Biochemist: The target is a DUF3310 domain-containing protein from Bacillales.

Target sequence: MSNDNVQHPSHYTHGKYETIDVIEDITSGYDDGFTAHCVGTAVKYLYRAPHKHESPLEDLRKAAKYVEFAINRETKRAEENGKGTV

Starting antibody Fv, with heavy (HC) and light (LC) chains each numbered sequentially: VH: EVQLVQSGAEVKKPGESLRISCKGSGYDFTDDNIEWVRQMPGKGLEWMGDITPELLFTTYSPSFQGHVTISADKSISTAYLQWSSLKASDTAMYYCARPNEESLYTFEYWGQGTLVTVSS VL: DIVMTQTPLSLPVTPGEPASISCKSSQSLVSELDGKNELTWYLQKPGQSPQLLIYWASNRASGVPDRFSGSGSGTDFTLKISRVEAEDVGVYYCQNAKIPPVTFGQGTKLEIK

Predicted structure:
């Protein structure tokens, strides 16, 4: 959670520079490449939802689905590691 | 209409580098990921990895990690699959694909394939 | 990774007769978000790219004839062709679409005998 994102909206000269930095920061905390990729893709869709189409609904659905893929991946990893979580 | 058009067949020798391409048209290339699938001669389908073209985020199957590089240039709506040093075992058909809009790990659109032959 | 097991691997069929292909996953493919079975079927005709037949276990993709149907849930899925035609020849693949990484069955080669 960063105050800098709220304080720097006027610095968008290329429109998505802060989005890329946020996604890289978020995904760097995951040690599984599949989970990180799904999370990053979900954040992309959340960021685009209000701007890309006439309704945010399609991108919101895609974001939710990629969060689910990340959950499915982490659940499988936990089962394979014998942690017993679901 | 969504189309994925791949670069032409390649005949290479072991140790050579290669980059093959997949150009998307009929949609906003940054809307969806691009998937790469290998099919060795007479064998089934193997997922190699994917890329989010807008962010250049890549994921690789463990079998392909470190052996290939997936990249993209969204300014020309193109994804790439690249080897720095080909092996004879890289002889295969390589497909790019794009997800279905409803089931996001279902691949609705496929390129025509690029046959890569690596022989001494 | 999710293991996808297809049976049979080779399926000779007389034209006009039905065909059935089984696909089993090592783990449930039911989405906890929306209840969909994330199981996909493809056909690869000779010399062609794979083409999508069915997603969500039973939803036919656009342009797929209604002689193709999918059924099943959880870990057990079936693709049926009610009357096989010559153009149906090729290799059929099922695919896990729920849990990364994407995995495919070994393929079922359908041939006219």
């Amino acid at each position: 959670m960063s105050n800098d994102n709220v304080q720097h909206p006027s610095h968008y000269t290329h429109g998505k520079y802060e989005t890329i930095d946020v996604i890289e920061d978020i995904t760097s905390g995951y040690d599984d490449g599949f989970t990180a990729h799904c999370v990053g893709t979900a954040v992309k869709y959340l960021y685009r939802a209000p701007h890309k189409h006439e309704s945010p609904l399609e991108d919101l659905r895609k974001a939710a689905k990629y969060v689910e893929f990340a959950i499915n991946r982490e659940t499988k990893r936990a089962e394979e590691n014998g942690k017993g979580t679901v | 209409e969504v189309q994925l058009v791949q670069s032409g067949a390649e005949v290479k020798k072991p140790g050579e580098s290669l980059r093959i391409s997949c150009k998307g048209s009929g949609y906003d290339f940054t809307d969806d990921n691009i998937e790469w699938v290998r099919q060795m001669p007479g064998k089934g389908l193997e997922w190699m990895g994917d890329i989010t073209p807008e962010l250049l985020f890549t994921t690789y199957s463990p079998s392909f990690q470190g052996h290939v590089t997936i990249s993209a240039d969204k300014s020309i709506s193109t994804a790439y699959l690249q080897w720095s040093s080909l092996k004879a075992s890289d002889t295969a058909m390589y497909y790019c694909a794009r997800p279905n809009e409803e089931s996001l790990y279902t691949f609705e659109y496929w390129g025509q394939g690029t046959l890569v032959t690596v022989s001494s | 990774d999710i293991v996808m097991t297809q049976t049979p691997l080779s399926l000779p069929v007389t034209p006009g007769e039905p065909a059935s292909i089984s696909c089993k996953s090592s783990q449930s493919l039911v989405s906890e978000l929306d209840g969909k079975n994330e199981l996909t079927w493809y056909l690869q005709k000779p010399g062609q790219s794979p083409q999508l037949l069915i997603y969500w276990a039973s939803n036919r993709a656009s342009g797929v004839p209604d002689r193709f149907s999918g059924s099943g849930s959880g870990t057990d899925f079936t693709l049926k062709i009610s009357r096989v035609e010559a153009e149906d020849v090729g290799v059929y693949y099922c695919q896990n679409a729920k849990i990364p990484p994407v995995t495919f069955g070994q393929g079922t080669k359908l041939e006219i005998k």

Structural biologist: All structures and outcomes here come from computation, not experiment.

Biochemist: What do LC Glu32 to Phe, Glu38 to Asp and Ile99 to Glu do?

Structural biologist: The modelled interface improves, making this mutant the parent. Phe32 adds packing against target Glu68 and Ile71, and Glu99 forms a salt bridge with target Lys76. The shorter Asp38 still pairs with target Lys65 and may ease repulsion from target Glu68. Any of the three could contribute.

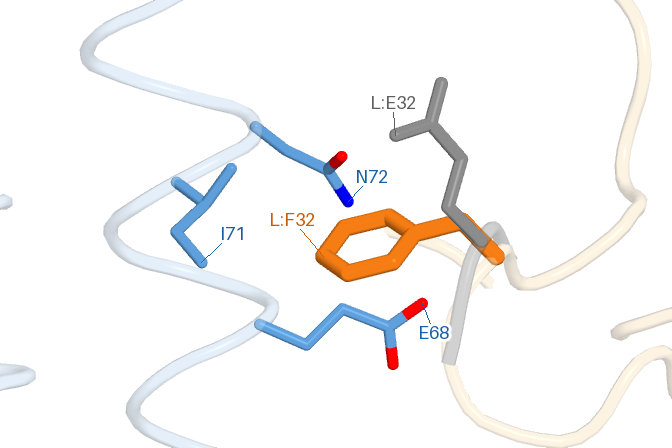
LC Glu32 to Phe, old side chain gray and new orange, with target Glu68, Ile71 and Asn72 in blue. In every panel, a dashed line is a polar contact in that particular model; the text counts only contacts that most of the models share.

Biochemist: And HC Glu54 to Leu with LC Leu33 to Tyr and Lys98 to Arg?

Structural biologist: Predicted affinity is much lower. Leu54 cannot keep the salt bridge to target Lys44, and Tyr33 loses contact with target Glu68. Arg98 pairs with that glutamate but approaches the target's positive Lys65.

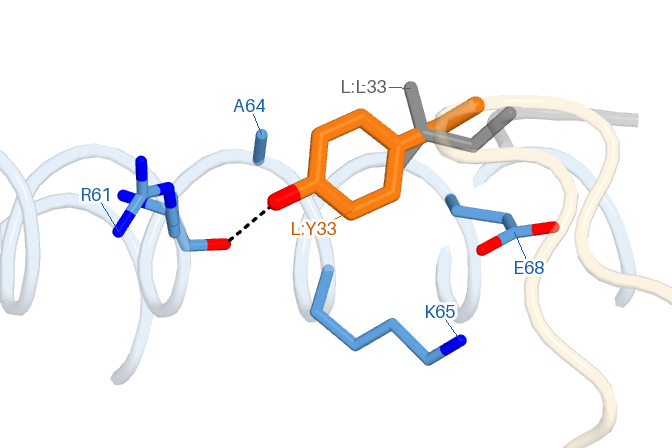
LC Leu33 to Tyr beside target Ala64, Lys65 and Glu68.

Biochemist: HC Leu55 to Phe and Phe57 to Tyr, with LC Phe32 to His and Asp38 to Glu?

Structural biologist: The modelled interface deteriorates sharply. Phe55 trades target Lys44 for Ile20, Tyr57 loses target Ile23 and Gly40, and His32 no longer rests against target Glu68 and Ile71. Reduced nonpolar contact is a plausible cause.

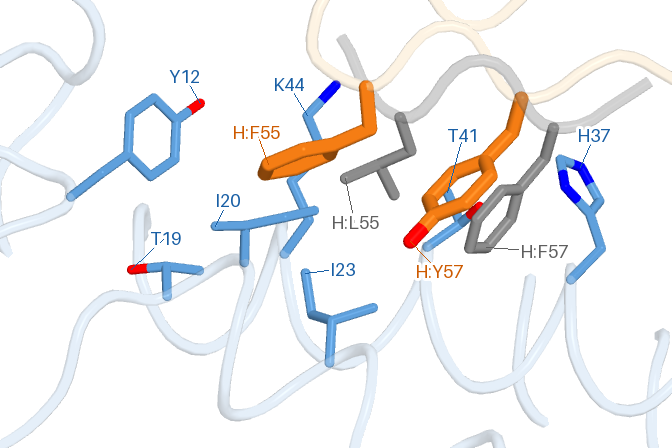
HC Leu55 to Phe and Phe57 to Tyr near target Ile20, Ile23 and His37.

Biochemist: What about HC Asp32 to Ser and Leu55 to His, with LC Asp34 to Asn and Glu99 to Asp?

Structural biologist: Predicted affinity is about unchanged, so the parent stays. Ser32 drops the salt bridge to target Lys62 and His55 loses packing. Asp99 keeps target Lys76 and adds a hydrogen bond to Asn72, perhaps compensating.

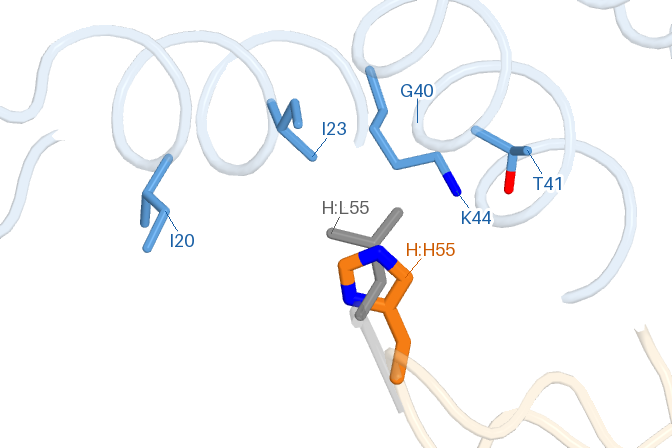
HC Leu55 to His near target Ile23 and Lys44.

Biochemist: HC Thr30 to Asp and Leu55 to Glu, plus LC Lys98 to Tyr?

Structural biologist: These are expected to hurt. Tyr98 hydrogen-bonds to target Asn72, but Asp30 loses a backbone hydrogen bond to target Lys44, and charged Glu55 leaves the target's nonpolar Ile23. HC Glu54 also loses its salt bridge.

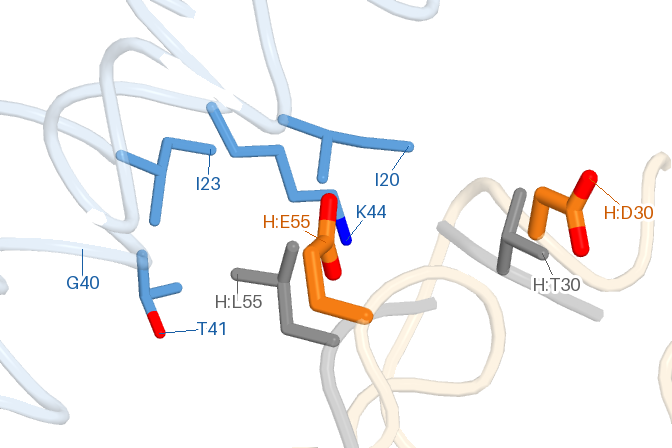
HC Leu55 to Glu and Thr30 to Asp, with target Ile23 and Lys44.

Biochemist: HC Thr30 to Gln, with LC Gln27 to Tyr and Ser31 to His?

Structural biologist: The modelled interaction gets much weaker. The mutations remove hydrogen bonds to target Lys44, Lys76 and Lys65, respectively. Salt bridges to target Lys52 and Lys62 disappear too.

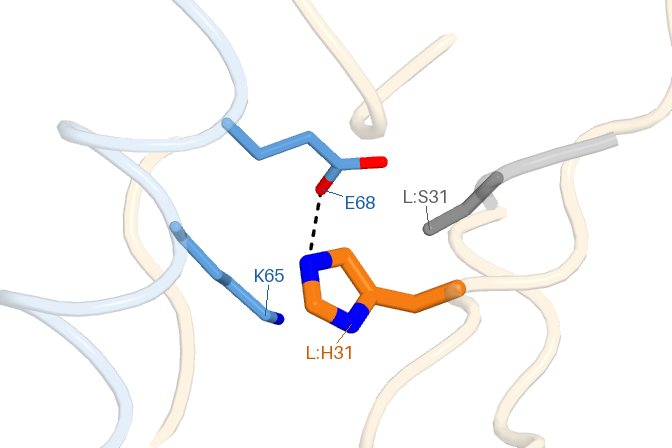
LC Ser31 to His beside target Lys65 and Glu68.

Biochemist: How about HC Asp31 to Tyr and Tyr105 to Thr, with LC Leu33 to Ile?

Structural biologist: Predicted binding holds roughly steady, and the parent is kept. Tyr31 replaces salt bridges to target Arg48 and Lys52 with packing and hydrogen bonds around the same patch. Thr105 still meets target Phe69, while Ile33 loses target Ala64 and Lys65.

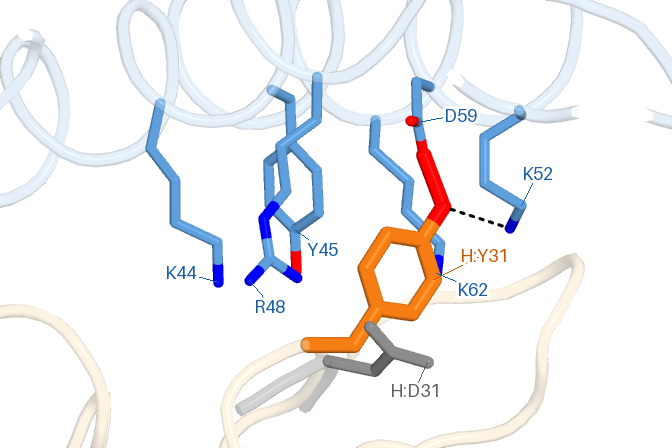
HC Asp31 to Tyr among target Tyr45, Arg48, Lys52 and Asp59.

Biochemist: LC Phe32 to Leu, Glu99 to Asp and Pro100 to Val?

Structural biologist: Together they are predicted to weaken binding greatly. Val100 preserves contact with target Phe34, but Leu32 lacks the ring's packing against target Glu68 and Ile71. This time Asp99 misses the salt bridge to target Lys76.

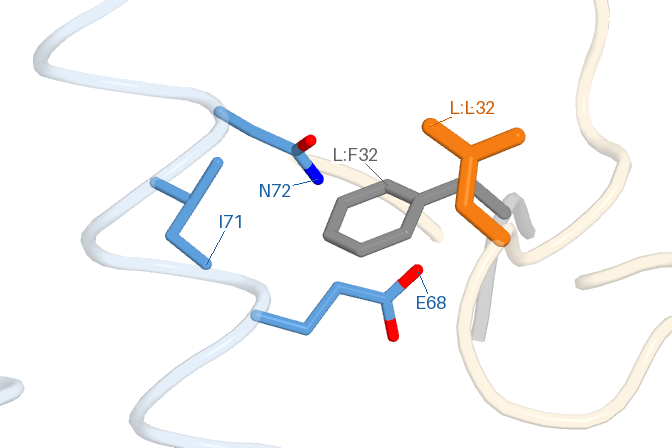
LC Phe32 to Leu near target Glu68 and Ile71.

Biochemist: HC Leu55 to Phe and Tyr105 to Ala, with LC Ser31 to Gly and Leu33 to Pro?

Structural biologist: Predicted affinity is far lower. Ala105 no longer reaches target Phe69, while Gly31 and Pro33 give up hydrogen bonds and packing at target Lys65 and Glu68. Phe55 adds target Ile20, apparently too little to compensate.

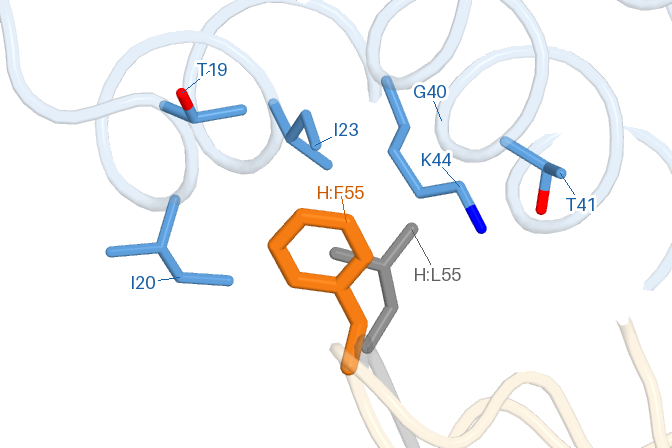
HC Leu55 to Phe beside target Ile20, Ile23 and Lys44.

Biochemist: HC Glu101 to Asp, with LC Leu33 to Val and Lys98 to Tyr?

Structural biologist: The modelled interaction gets stronger, and this becomes the parent. Where lysine made only glancing contact, Tyr98 lies against target Glu68 and Asn72, hydrogen-bonding to the latter. Val33 retains leucine's packing partners, while Asp101 loses the salt bridge to target Lys62. Tyr98 may contribute, though it also appears in an earlier, less favorable mutant.

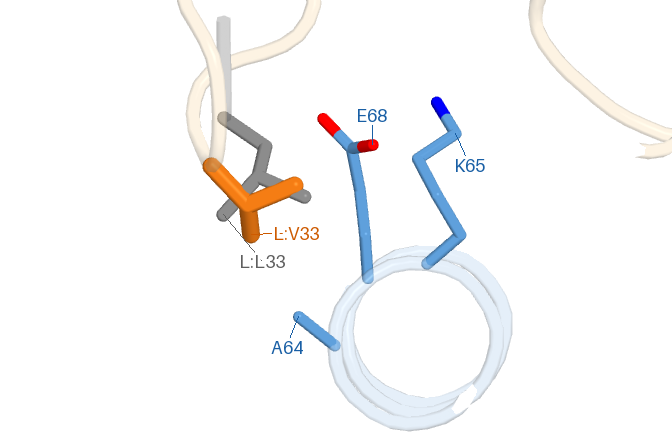
LC Leu33 to Val beside target Ala64, Lys65 and Glu68.

Biochemist: What of HC Thr30 to Pro, Asp32 to Leu and Phe57 to Pro, with LC Phe32 to Leu?

Structural biologist: The modelled interface deteriorates badly, and the antibody shifts position. Polar links to target Lys44 and Lys62 go, as does aromatic packing against target Ile23 and Ile71. The prolines may also distort their loops.

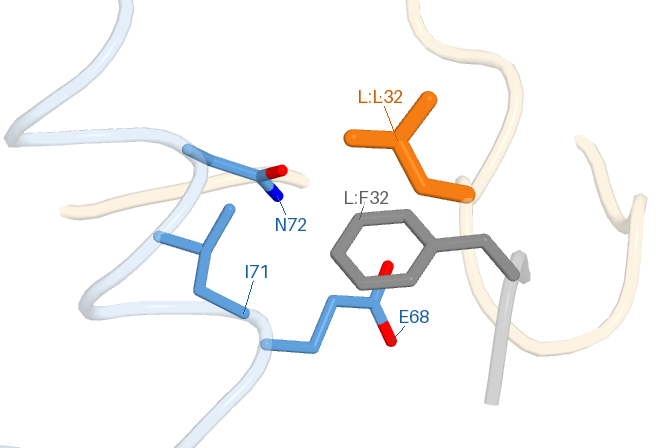
LC Phe32 to Leu with target Glu68, Ile71 and Asn72.

Biochemist: HC Glu54 to Met, Leu55 to Phe, Phe57 to Leu and Tyr105 to Asp?

Structural biologist: This set is expected to hurt considerably. The antibody settles differently, with Met54 reaching target Tyr12 and Phe55 adding target Thr19 and Ile20. Meanwhile, the first HC loop loses polar contacts with target Lys44, Tyr45 and Lys62, which may outweigh the new packing.

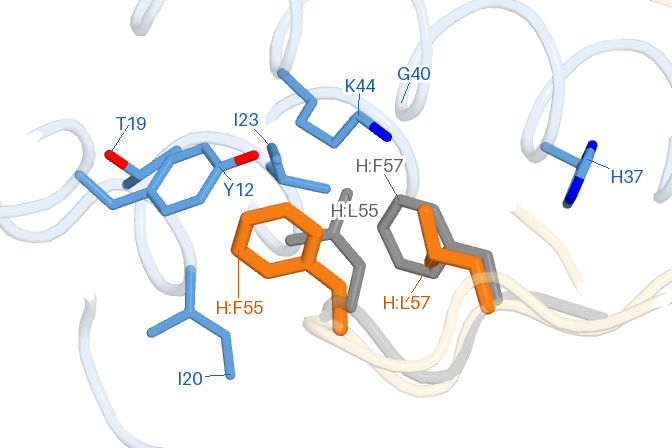
HC Leu55 to Phe and Phe57 to Leu near target Ile20 and Ile23, with the parent overlaid on the new pose.

Biochemist: HC Glu54 to Gln, with LC Val33 to Asp and Tyr98 to Trp?

Structural biologist: Predicted affinity drops steeply. Asp33 sheds packing and puts negative charge beside target Glu68, probably repelling it. Trp98, lacking tyrosine's hydroxyl, loses the hydrogen bond to target Asn72.

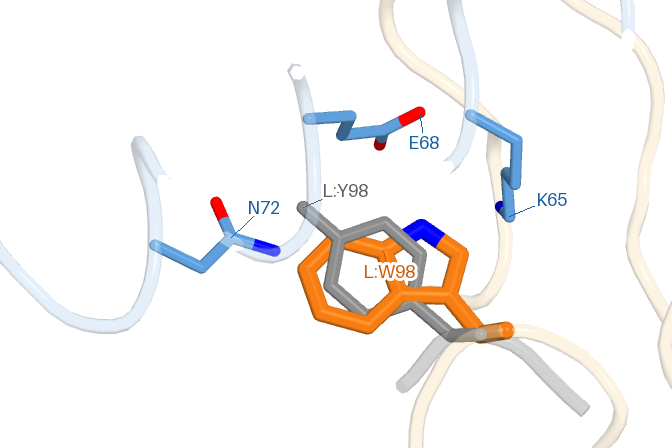
LC Tyr98 to Trp near target Lys65, Glu68 and Asn72.

Biochemist: HC Asp32 to Tyr, Thr52 to Val and Glu54 to Asp, with LC Phe32 to Tyr?

Structural biologist: These are predicted to strengthen binding, and all carry forward. LC Tyr32 keeps the ring's packing and adds hydrogen bonds to target Asn72 and the Glu68 backbone. Val52 settles against target Thr41, and Asp54 forms a salt bridge with target Lys44, which the parent's glutamate only grazes. Together these seem to outweigh HC Tyr32 losing the salt bridge to target Lys62.

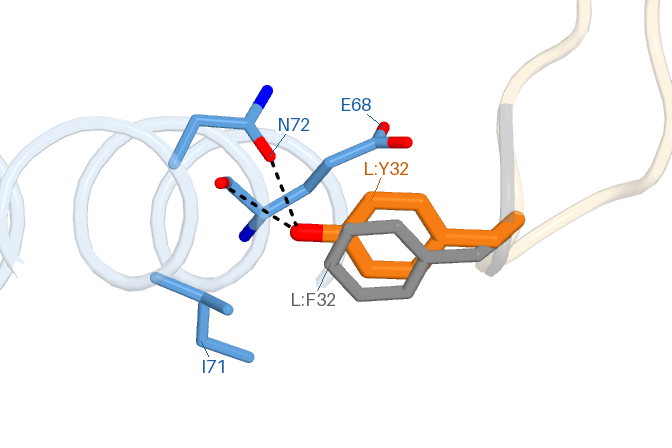
LC Phe32 to Tyr beside target Glu68, Ile71 and Asn72.

Biochemist: And HC Tyr32 to Asp, Phe57 to Tyr and Leu104 to Val?

Structural biologist: The modelled interaction is about as strong, so the parent stands. Asp32 recovers the salt bridge to target Lys62, Tyr57 loses target Ile23, and Val104 keeps leucine's partners. Gains and losses may cancel.

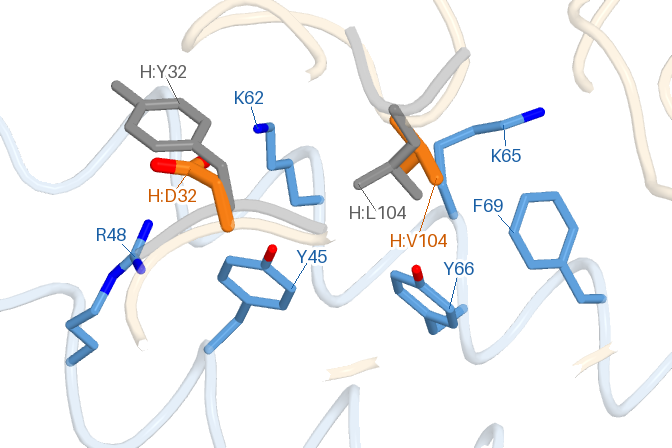
HC Leu104 to Val and Tyr32 to Asp near target Lys62, Tyr66 and Phe69.

Biochemist: HC Thr58 to Tyr and Asp101 to Gly, with LC Tyr32 to Met and Val33 to Trp?

Structural biologist: Binding is predicted to be much weaker. Met32 loses target Asn72, and Gly101 loses a backbone hydrogen bond to target Lys62, possibly loosening its loop. Trp33 makes new contacts, however, so the size of the drop is not fully explained.

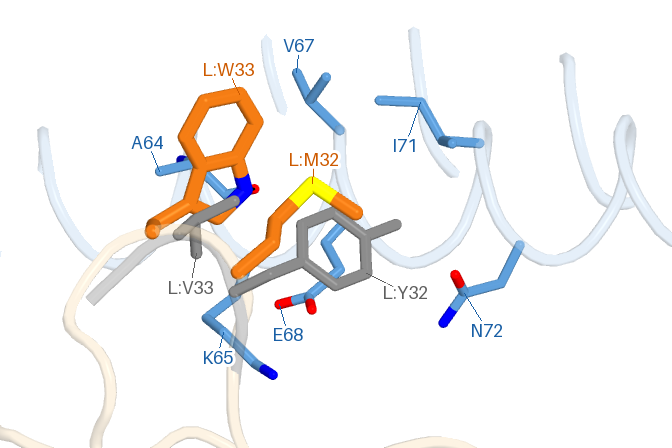
LC Tyr32 to Met and Val33 to Trp near target Ala64, Glu68 and Asn72.

Biochemist: Which design comes out best?

Structural biologist: The current parent, whose predicted affinity is far higher than at the start. It carries HC Tyr32, Val52, Asp54 and Asp101, with LC Tyr32, Val33, Asp38, Tyr98 and Glu99.

Its sequence: VH: EVQLVQSGAEVKKPGESLRISCKGSGYDFTDYNIEWVRQMPGKGLEWMGDIVPDLLFTTYSPSFQGHVTISADKSISTAYLQWSSLKASDTAMYYCARPNDESLYTFEYWGQGTLVTVSS VL: DIVMTQTPLSLPVTPGEPASISCKSSQSLVSYVDGKNDLTWYLQKPGQSPQLLIYWASNRASGVPDRFSGSGSGTDFTLKISRVEAEDVGVYYCQNAYEPPVTFGQGTKLEIK

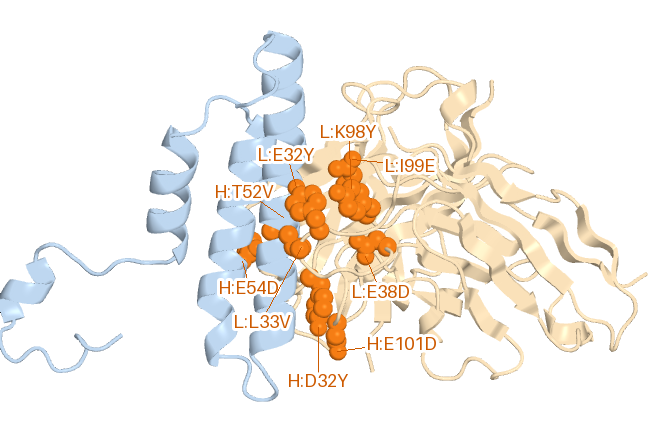
The final complex, target pale blue and antibody pale orange, with side chains that differ from the start as orange spheres.

Biochemist: What does this target want from a binder?

Structural biologist: The mutations come in groups, so individual preferences are inferred. The predictions favor tyrosines at LC 32 and 98, combining packing with hydrogen bonds around target Glu68 and Asn72. They favor acids at HC 54, LC 38 and LC 99, facing target Lys44, Lys65 and Lys76. They also favor keeping nonpolar contact: HC Leu55 and Phe57 on target Ile23, HC Leu104 and Tyr105 on target Phe69, and a compact aliphatic residue at LC 33 on target Ala64.

They disfavor replacing tyrosine or phenylalanine at LC 32 with leucine, methionine or histidine, putting an acid, proline or large aromatic at LC 33, and giving up the hydrogen bonds of HC Thr30 or LC Ser31.